# Antibody variants against a ketosteroid isomerase-like protein

The target was a ketosteroid isomerase-like protein from Bacteroidota: MSNREILEKANEAFSRGDYEGFLTYCTEDTKWTYVGDRILDGKDKVREYLANAYDESTFQINRYVESGDDLVAIGSIQLKDDRGKIVNYAFCDVWKFRDGKMAELNAFVIKN

The starting antibody Fv, numbered sequentially along each chain, was: VH: EVQLVQSGAEVKKPGESLKISCKGSGYDFSSSRAGWVRQMPGKGLEWMGDIKLKFSIAYYSEKFKVQVTISADKSISTAYLQWSSLKASDTAMYYCARTRGSGSLYFAYWGQGTLVTVSS VL: DIVMTQTPLSLSVTPGQPASISCRSSQSVSSGGHPNGLHWYLQKPGQSPQLLIYEVSNRAEGVPDRFSGSGSGTDFTLKISRVEAEDVGVYYCMQTDLLPKTFGQGTKVEIK

Structure prediction before any mutation:
Amino acid sequence: MSNREILEKANEAFSRGDYEGFLTYCTEDTKWTYVGDRILDGKDKVREYLANAYDESTFQINRYVESGDDLVAIGSIQLKDDRGKIVNYAFCDVWKFRDGKMAELNAFVIKN
Amino acid sequence: EVQLVQSGAEVKKPGESLKISCKGSGYDFSSSRAGWVRQMPGKGLEWMGDIKLKFSIAYYSEKFKVQVTISADKSISTAYLQWSSLKASDTAMYYCARTRGSGSLYFAYWGQGTLVTVSS
Amino acid sequence: DIVMTQTPLSLSVTPGQPASISCRSSQSVSSGGHPNGLHWYLQKPGQSPQLLIYEVSNRAEGVPDRFSGSGSGTDFTLKISRVEAEDVGVYYCMQTDLLPKTFGQGTKVEIK
Repeated sequence: MSNREILEKANEAFSRGDYEGFLTYCTEDTKWTYVGDRILDGKDKVREYLANAYDESTFQINRYVESGDDLVAIGSIQLKDDRGKIVNYAFCDVWKFRDGKMAELNAFVIKN
Repeated sequence: EVQLVQSGAEVKKPGESLKISCKGSGYDFSSSRAGWVRQMPGKGLEWMGDIKLKFSIAYYSEKFKVQVTISADKSISTAYLQWSSLKASDTAMYYCARTRGSGSLYFAYWGQGTLVTVSS
Repeated sequence: DIVMTQTPLSLSVTPGQPASISCRSSQSVSSGGHPNGLHWYLQKPGQSPQLLIYEVSNRAEGVPDRFSGSGSGTDFTLKISRVEAEDVGVYYCMQTDLLPKTFGQGTKVEIK
């Protein structure tokens, strides 16, 4: 199973609220850096973050760049505020895989 | 206008069950989290838990995880807090609260509170 | 659990004078300098809590500009530039960055 396929399956679990299912695709020492925001060091910190995630966000991955153990997903996120206004973000997620699992994320998320 | 209307005050005995409700209007209830906050007499606010309505997934403070059930019925825009067996120490004011929109985690809207009195 | 510690627990203020309430978290609630996990509520006597400040420094709708919030990491402050009689009540900070969500113990503000 390719790293892209692994990420896609993890995202399917996330989209249905199956956060434990998502975490099965992560290494135990997975480390997520939201650049300029926060660092989530370890699977337990990621679990807390996913539990608090925006439920009503939608995202689209428009492009992948894959090389070796690295997978970059580029796309957009839409959030609806409490007044119904859509707020758009662009993202660039740089994933590093180890042994077929998501070991590192460096995420760049920019408001349009 | 967003309104959260809670069920009325309850007087119960230890060991009895109870389910209190919070009906939302003026808002798409399914797009946010509905939470419950306890305030014991003369005390501060305690987050008990909240529910992600989209997935019907509830998250609890460890203190309350075994003692209560948080649920919702999206078809009538209502969230619930339920005890299977009340204790005298459950005497408190219980507030329901809602997050602002789909991208917020803070409670922007609050119900009027439901006073629960548990005494023999 | 993240423990939120407010100081002072009680504050008696002459009308028209400033007031300042501190909230300190046991762990960072705004990592990477991104101040989004800390909020302030006011509970007036006999009323439900109401949102005052969200995401550190944003005033909720209808909140007068004499209220301001600031801080980052573990140290946060709510300031009232000129206390008025209608500001009487108990002020709570709340963090929503990590589960479980936690409130400070409250600061009672009274008029001298």

Every structure and effect here came from a model's prediction and assessment of the interface, not from measurement.

## The heavy-chain loops and light CDR1 and CDR3

Trial 1 changed heavy phenylalanine 55 to tryptophan and light leucine 98 to isoleucine. The phenylalanine had rested against target Arg16 and Gly17, while the leucine had only grazed target Lys45, Glu48 and Asn52. Predicted binding was reduced, so the starting design remained the baseline, the design to beat. The variant could not be placed reliably on the target, leaving no contacts to explain why.

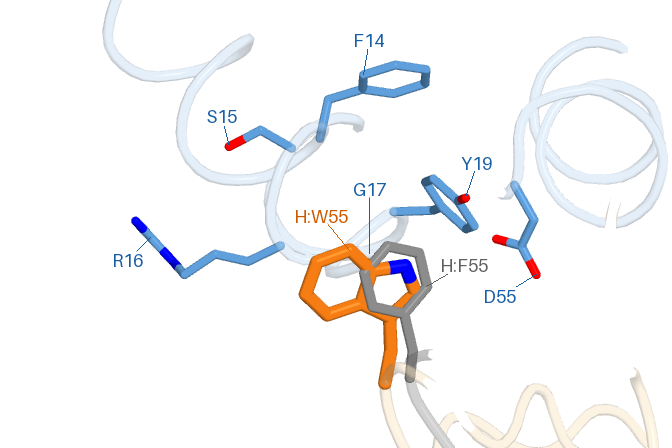
Heavy phenylalanine 55 to tryptophan near target Arg16 and Gly17, with the old side chain gray, the new one orange and target residues blue. Here and below, any dashes link polar atoms that lie close in one sampled model; the text counts only contacts that most of the models share.

Trial 2 took heavy lysine 54 to arginine and heavy phenylalanine 55 to histidine. The lysine had hydrogen-bonded to the backbone of target Asp55, beside the phenylalanine's contact with target Arg16 and Gly17. The pair ranked lower, and its binding geometry was uncertain. A smaller, more polar ring may have packed less well, though either change could have been responsible.

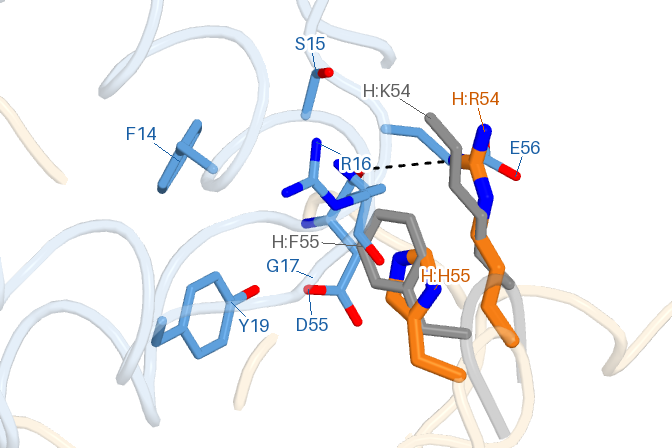
Heavy lysine 54 to arginine and phenylalanine 55 to histidine, with target Arg16, Gly17 and Asp55.

In trial 3, heavy phenylalanine 55 to histidine came with heavy lysine 52 to asparagine and heavy serine 102 to glycine. Consider that lysine: it had formed a salt bridge with target Asp55 and hydrogen bonds to target Tyr19 and the backbone of Leu50 and Ala51. The serine had merely brushed target Glu56 and Lys80. Computed binding went down. No dependable pose emerged, but asparagine's shorter reach and lack of charge may have contributed.

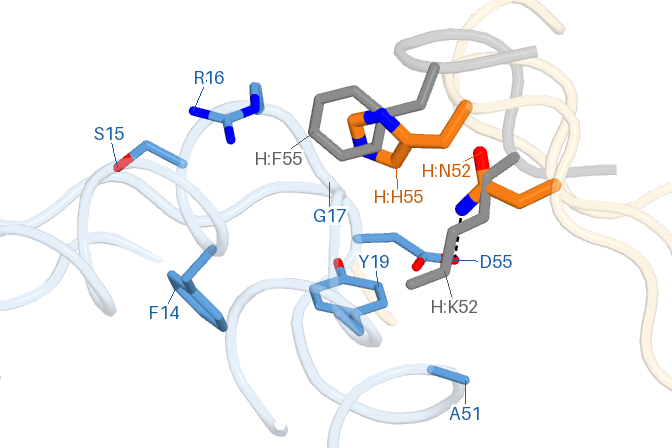
Heavy lysine 52 to asparagine and phenylalanine 55 to histidine, with target Arg16, Tyr19 and Asp55.

Trial 4 combined heavy arginine 33 to tyrosine with heavy serine 102 to glutamine. The serine had hardly engaged the target, whereas the arginine had hydrogen-bonded to the backbone of target Ala51 and Ala53. The combination was computed to be unfavorable. With the pose unresolved, we could only suspect that a rigid ring replaced arginine's flexible hydrogen-bond donors poorly.

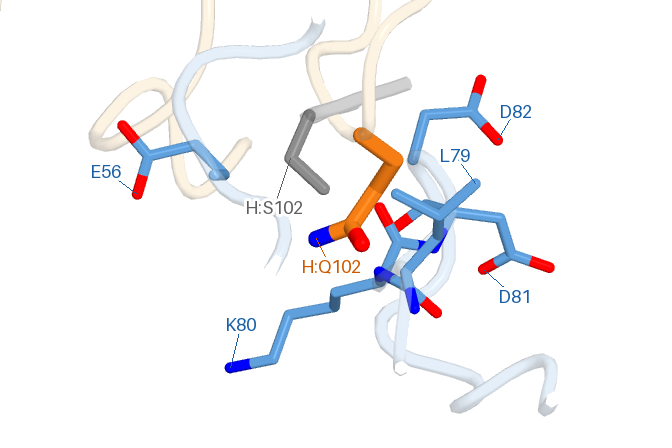
Heavy serine 102 to glutamine near target Glu56 and Lys80, with the designs superimposed.

Trial 5 changed heavy serine 31 to lysine, heavy arginine 33 to methionine and light histidine 34 to lysine. On the target, these had contacted Glu56, the backbone of Ala51 and Ala53, and Asp37, respectively. Predicted affinity decreased, and the baseline stood. Methionine could not have supplied arginine's hydrogen bonds, but the complex was too uncertain to show which change mattered.

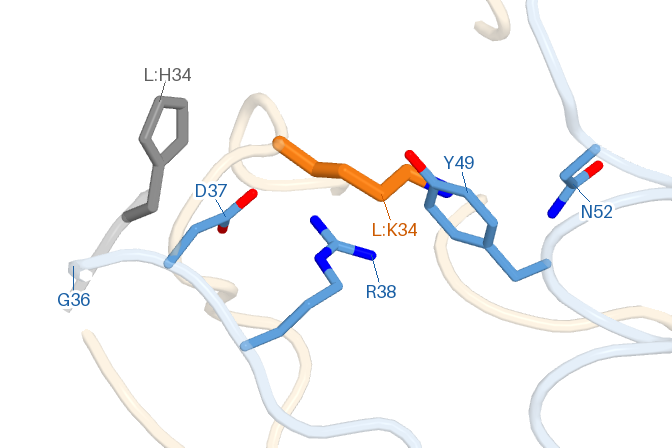
Light histidine 34 to lysine near target Asp37 and Arg38, with the designs superimposed.

## Around target Asn52 and the nearby strands

Trial 6 made a single change, light lysine 101 to arginine, where the lysine had scarcely reached target Asn52. Predicted affinity increased sharply, and this variant became the baseline. The arginine hydrogen-bonded to Asn52, probably because its longer side chain could span the gap. Elsewhere, heavy Lys54 and Phe55 settled against target Asp55, while heavy Gly103 lost a backbone hydrogen bond to target Tyr54. Notice that the charge stayed the same, which pointed to reach and shape.

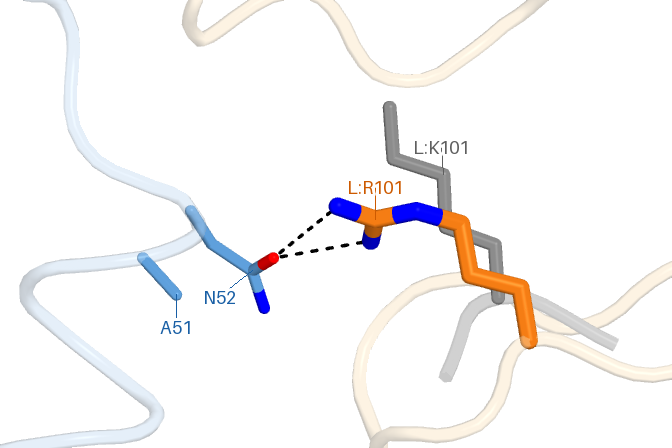
Light lysine 101 to arginine, with target Ala51 and Asn52.

Trial 7 took heavy glycine 103 to tryptophan and light serine 31 to glutamate. The glycine had skimmed target Asn52, Ala53, Tyr54 and Glu56, and the serine had skimmed target Asp37 and Arg38. The variant ranked far lower. It had no trustworthy pose, although a bulky ring in place of glycine could plausibly have crowded the interface.

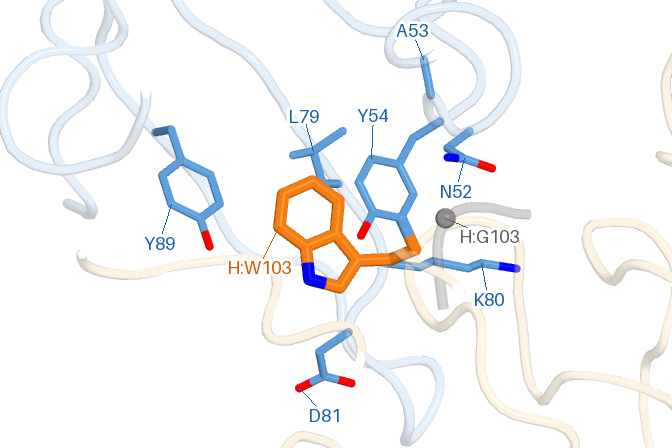
Heavy glycine 103 to tryptophan, with target Asn52, Ala53 and Tyr54.

Trial 8 made three light-chain changes: glycine 32 to isoleucine, glycine 33 to leucine and leucine 98 to glutamate. All had made only glancing contact, the glycines around target Asp37 and the leucine at target Glu48. Predicted binding was improved, and all three were carried forward.

The pose shifted. Light Ile32 packed against target Asp37, Tyr89 and Val109, its backbone hydrogen-bonding to Asp37 and Tyr89. Light Leu33 also met target Tyr89, and light Glu98 formed a salt bridge with target Arg38, while heavy Lys52 released the backbone of target Leu50 and Ala51. Covering nonpolar surface on the strands probably helped, but none of the changes was tested alone.

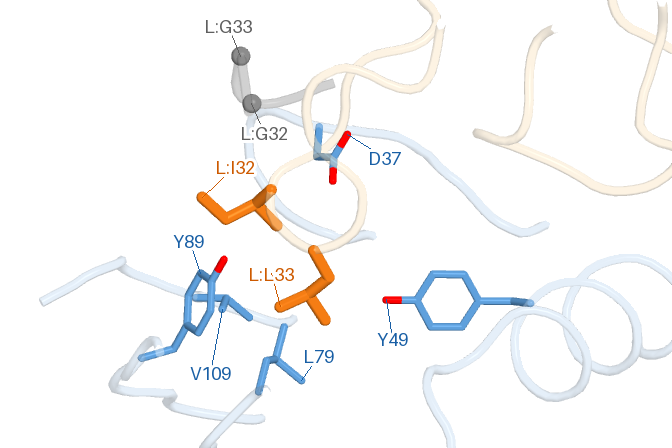
Light glycine 32 to isoleucine and glycine 33 to leucine near target Asp37, Tyr89 and Val109, with the designs superimposed.

Trial 9 changed light histidine 34 to threonine. In the shifted pose, the histidine had lain against target Asn52 and Tyr54 and hydrogen-bonded to the Asn52 backbone. Computed binding went down. Threonine managed only a faint contact with target Arg38, apparently too short to do the ring's work.

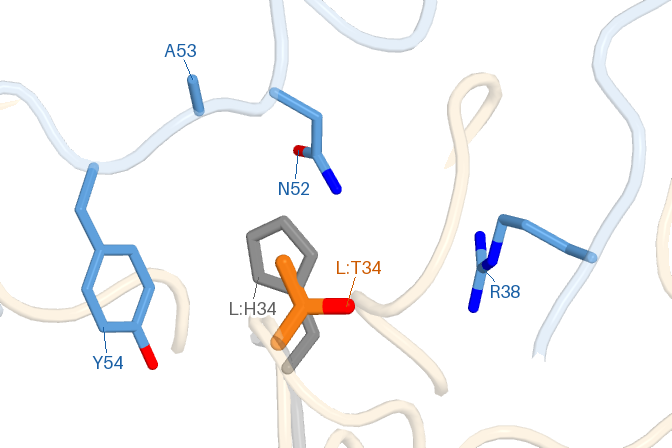
Light histidine 34 to threonine, with target Arg38, Asn52 and Tyr54.

## Heavy CDR2 and the light-chain surface

Trial 10 changed heavy lysine 52 to valine. This lysine had kept its hydrogen bond to target Tyr19 and its salt bridge with target Asp55. The change was computed to be unfavorable. Valine lost both and just grazed Asp55, suggesting that the site called for a long side chain with a charged tip.

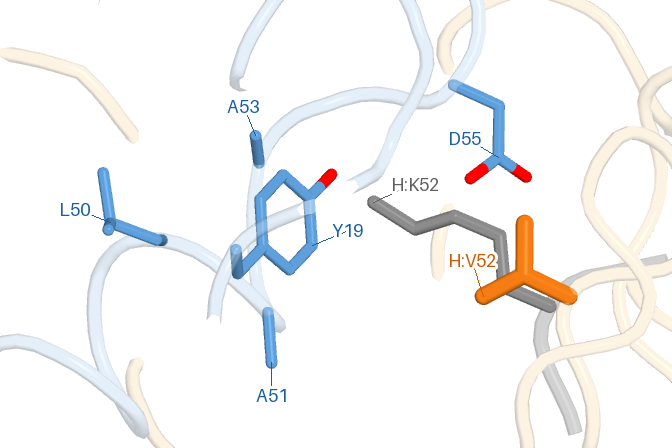
Heavy lysine 52 to valine, with target Tyr19 and Asp55.

Trial 11 took light tyrosine 54 to tryptophan, at a framework position that had lightly touched target Asp82 and Arg83. Predicted binding was essentially unchanged, and the tyrosine stayed. The larger ring packed against both target residues, but heavy Lys52 lost its packing against target Asp55, so the gain and loss may have canceled.

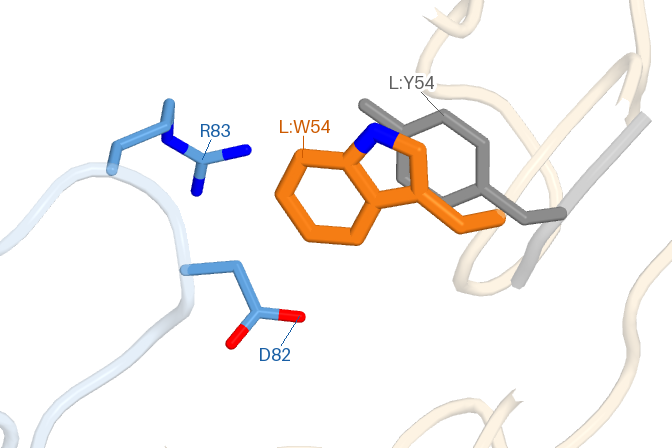
Light tyrosine 54 to tryptophan, with target Asp82 and Arg83.

Trial 12 changed light arginine 101 to leucine, where the arginine had hydrogen-bonded to target Asn52. Predicted affinity decreased steeply. Leucine found no consistent partner, and although light CDR1 picked up other contacts, light Ile32 lost its hydrogen bond to target Tyr89. Together with trial 6, this argued for a hydrogen-bond donor long enough to reach Asn52.

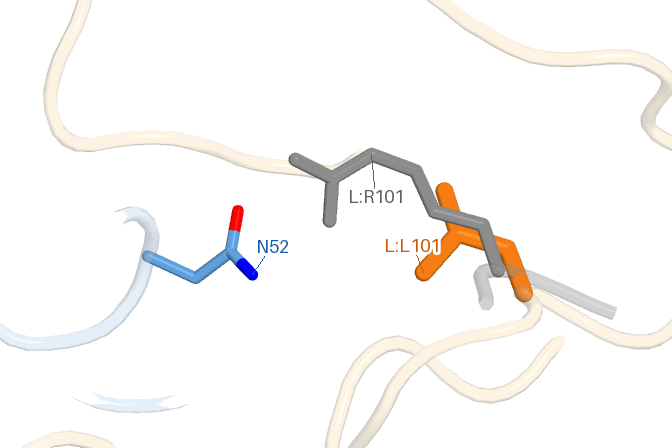
Light arginine 101 to leucine, with target Asn52.

Trial 13 changed heavy phenylalanine 55 to tyrosine, on the ring that had covered target Arg16 and Gly17. The variant ranked about level with the baseline and was not kept. Tyrosine preserved the packing and added a hydrogen bond to the backbone of target Ser15. Perhaps that bond merely replaced one to water.

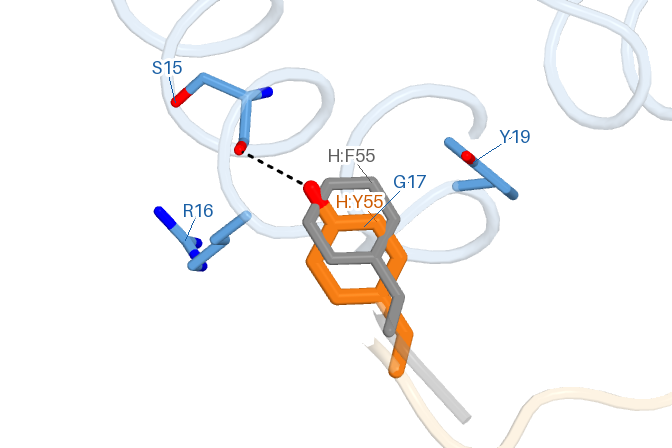
Heavy phenylalanine 55 to tyrosine, with target Ser15, Arg16 and Gly17.

Trial 14 took light histidine 34 to methionine, again replacing the ring that had engaged target Asn52 and Tyr54. Predicted binding was reduced. Methionine lay against target Tyr49 and Asn52, but the backbone hydrogen bond and Tyr54 contact disappeared, as did the salt bridge between light Glu98 and target Arg38. Like threonine, it seemed unable to match histidine's combination of a flat face and a well-placed polar group.

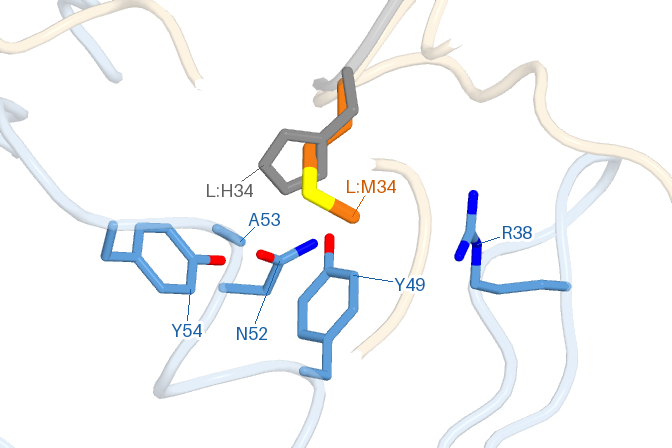
Light histidine 34 to methionine, with target Tyr49, Asn52 and Tyr54.

## The two CDR3 loops and their neighbors

Trial 15 paired heavy glycine 103 to aspartate with light aspartate 97 to leucine. The glycine had only brushed target Tyr54 and Lys80 through Asp82. The light-chain aspartate had formed a salt bridge with target Arg38 and a backbone hydrogen bond to target Asn52. Computed binding went up, and both changes entered the baseline.

Heavy Asp103 nestled against target Tyr54 and Asp55 and hydrogen-bonded to the Asp55 backbone. Light Leu97 gave up the salt bridge but kept the backbone bond, while light Leu33 and His34 gained hydrogen bonds to target Tyr54. A compact polar residue may have fitted at heavy 103 where tryptophan had not, though neither was tried alone.

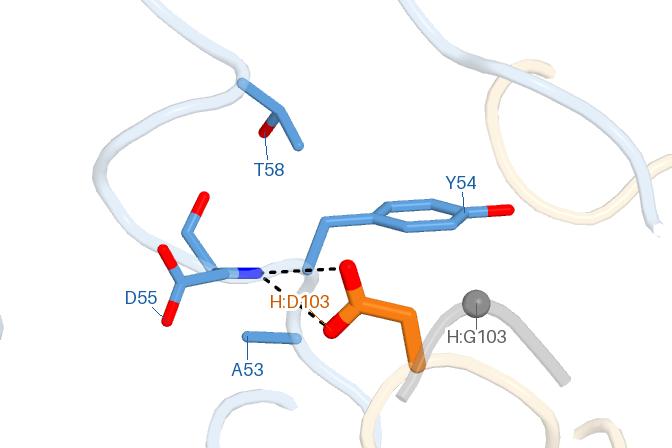
Heavy glycine 103 to aspartate near target Tyr54 and Asp55, with the designs superimposed.

Trial 16 changed heavy arginine 100 to lysine and light leucine 99 to lysine. The arginine had leaned on target Asp82, and the leucine on target Ala51. Predicted binding was greatly reduced, with no reliable complex to inspect. Placing a charge against alanine's methyl group was one possible cost, and losing arginine's broad tip was another.

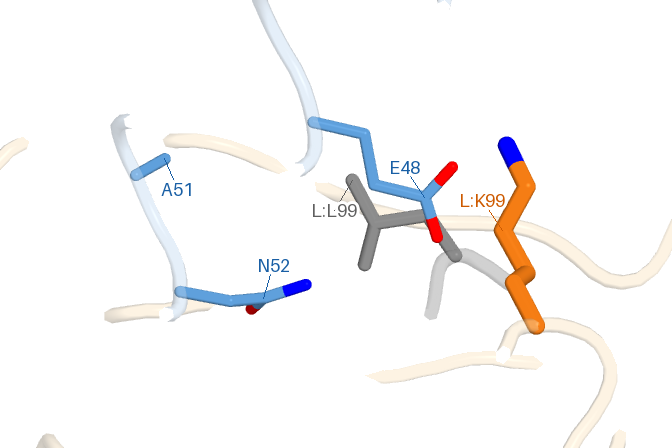
Light leucine 99 to lysine, with target Glu48, Ala51 and Asn52.

Trial 17 combined heavy arginine 33 to methionine, light asparagine 58 to valine and light leucine 99 to tyrosine. The arginine had hydrogen-bonded to the backbone of target Ala51, the asparagine to target Arg83, and the leucine had rested on Ala51. The set was computed to be strongly unfavorable. Light Tyr99 still covered Ala51, but neither methionine nor valine held a stable contact, and heavy Asp103 lost its hydrogen bond to target Asp55. The missing polar contacts were a likely cause, though no single change could be blamed.

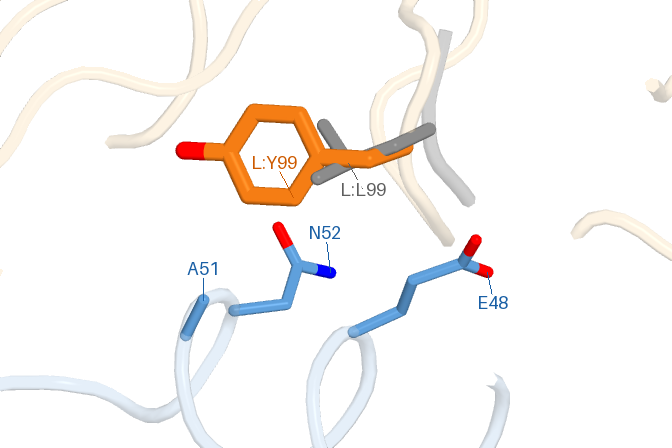
Light leucine 99 to tyrosine, with target Glu48, Ala51 and Asn52.

## The interface as a whole

The best design came from trial 15 and ranked far higher than the start. It carried heavy Asp103 and light Ile32, Leu33, Leu97, Glu98 and Arg101.

Its sequence was: VH: EVQLVQSGAEVKKPGESLKISCKGSGYDFSSSRAGWVRQMPGKGLEWMGDIKLKFSIAYYSEKFKVQVTISADKSISTAYLQWSSLKASDTAMYYCARTRGSDSLYFAYWGQGTLVTVSS VL: DIVMTQTPLSLSVTPGQPASISCRSSQSVSSILHPNGLHWYLQKPGQSPQLLIYEVSNRAEGVPDRFSGSGSGTDFTLKISRVEAEDVGVYYCMQTLELPRTFGQGTKVEIK

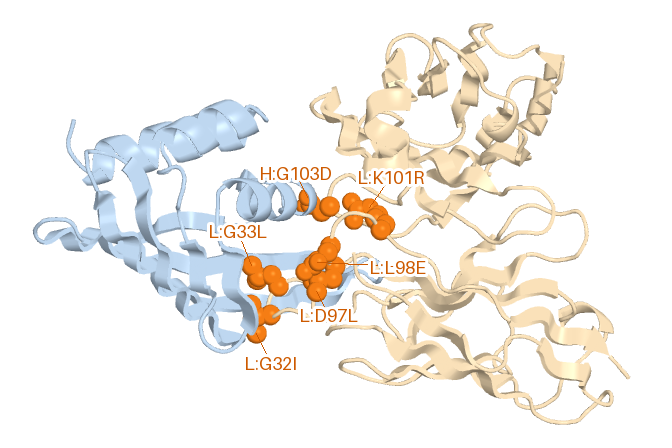
The final complex, with the target pale blue, the binder pale orange and side chains that differ from the start as orange spheres.

So what did this target want? The predictions most clearly favored arginine at light 101, reaching target Asn52, over lysine or leucine. Single changes also supported histidine at light 34, against target Asn52 and Tyr54, and lysine at heavy 52, reaching target Tyr19. At heavy 55, phenylalanine and tyrosine served about equally over target Arg16 and Gly17.

On the less direct evidence of combined changes, the predictions favored branched nonpolar residues at light 32 and 33 over target Tyr89 and Val109, and a compact polar residue at heavy 103. Around target Ala51, they favored arginine at heavy 33 and leucine at light 99. Heavy Arg100 and light Asn58 appeared worth keeping against target Asp82 and Arg83. Light Leu97 and Glu98 were harder to judge, especially as Glu98 ended near the like charge of target Glu48.

The predictions argued against trading polar anchors for short or nonpolar side chains and, more tentatively, against great bulk at heavy 103 or a positive charge at light 99. They gave no clear reward for simply adding contacts through larger aromatic side chains at light 54 or heavy 55.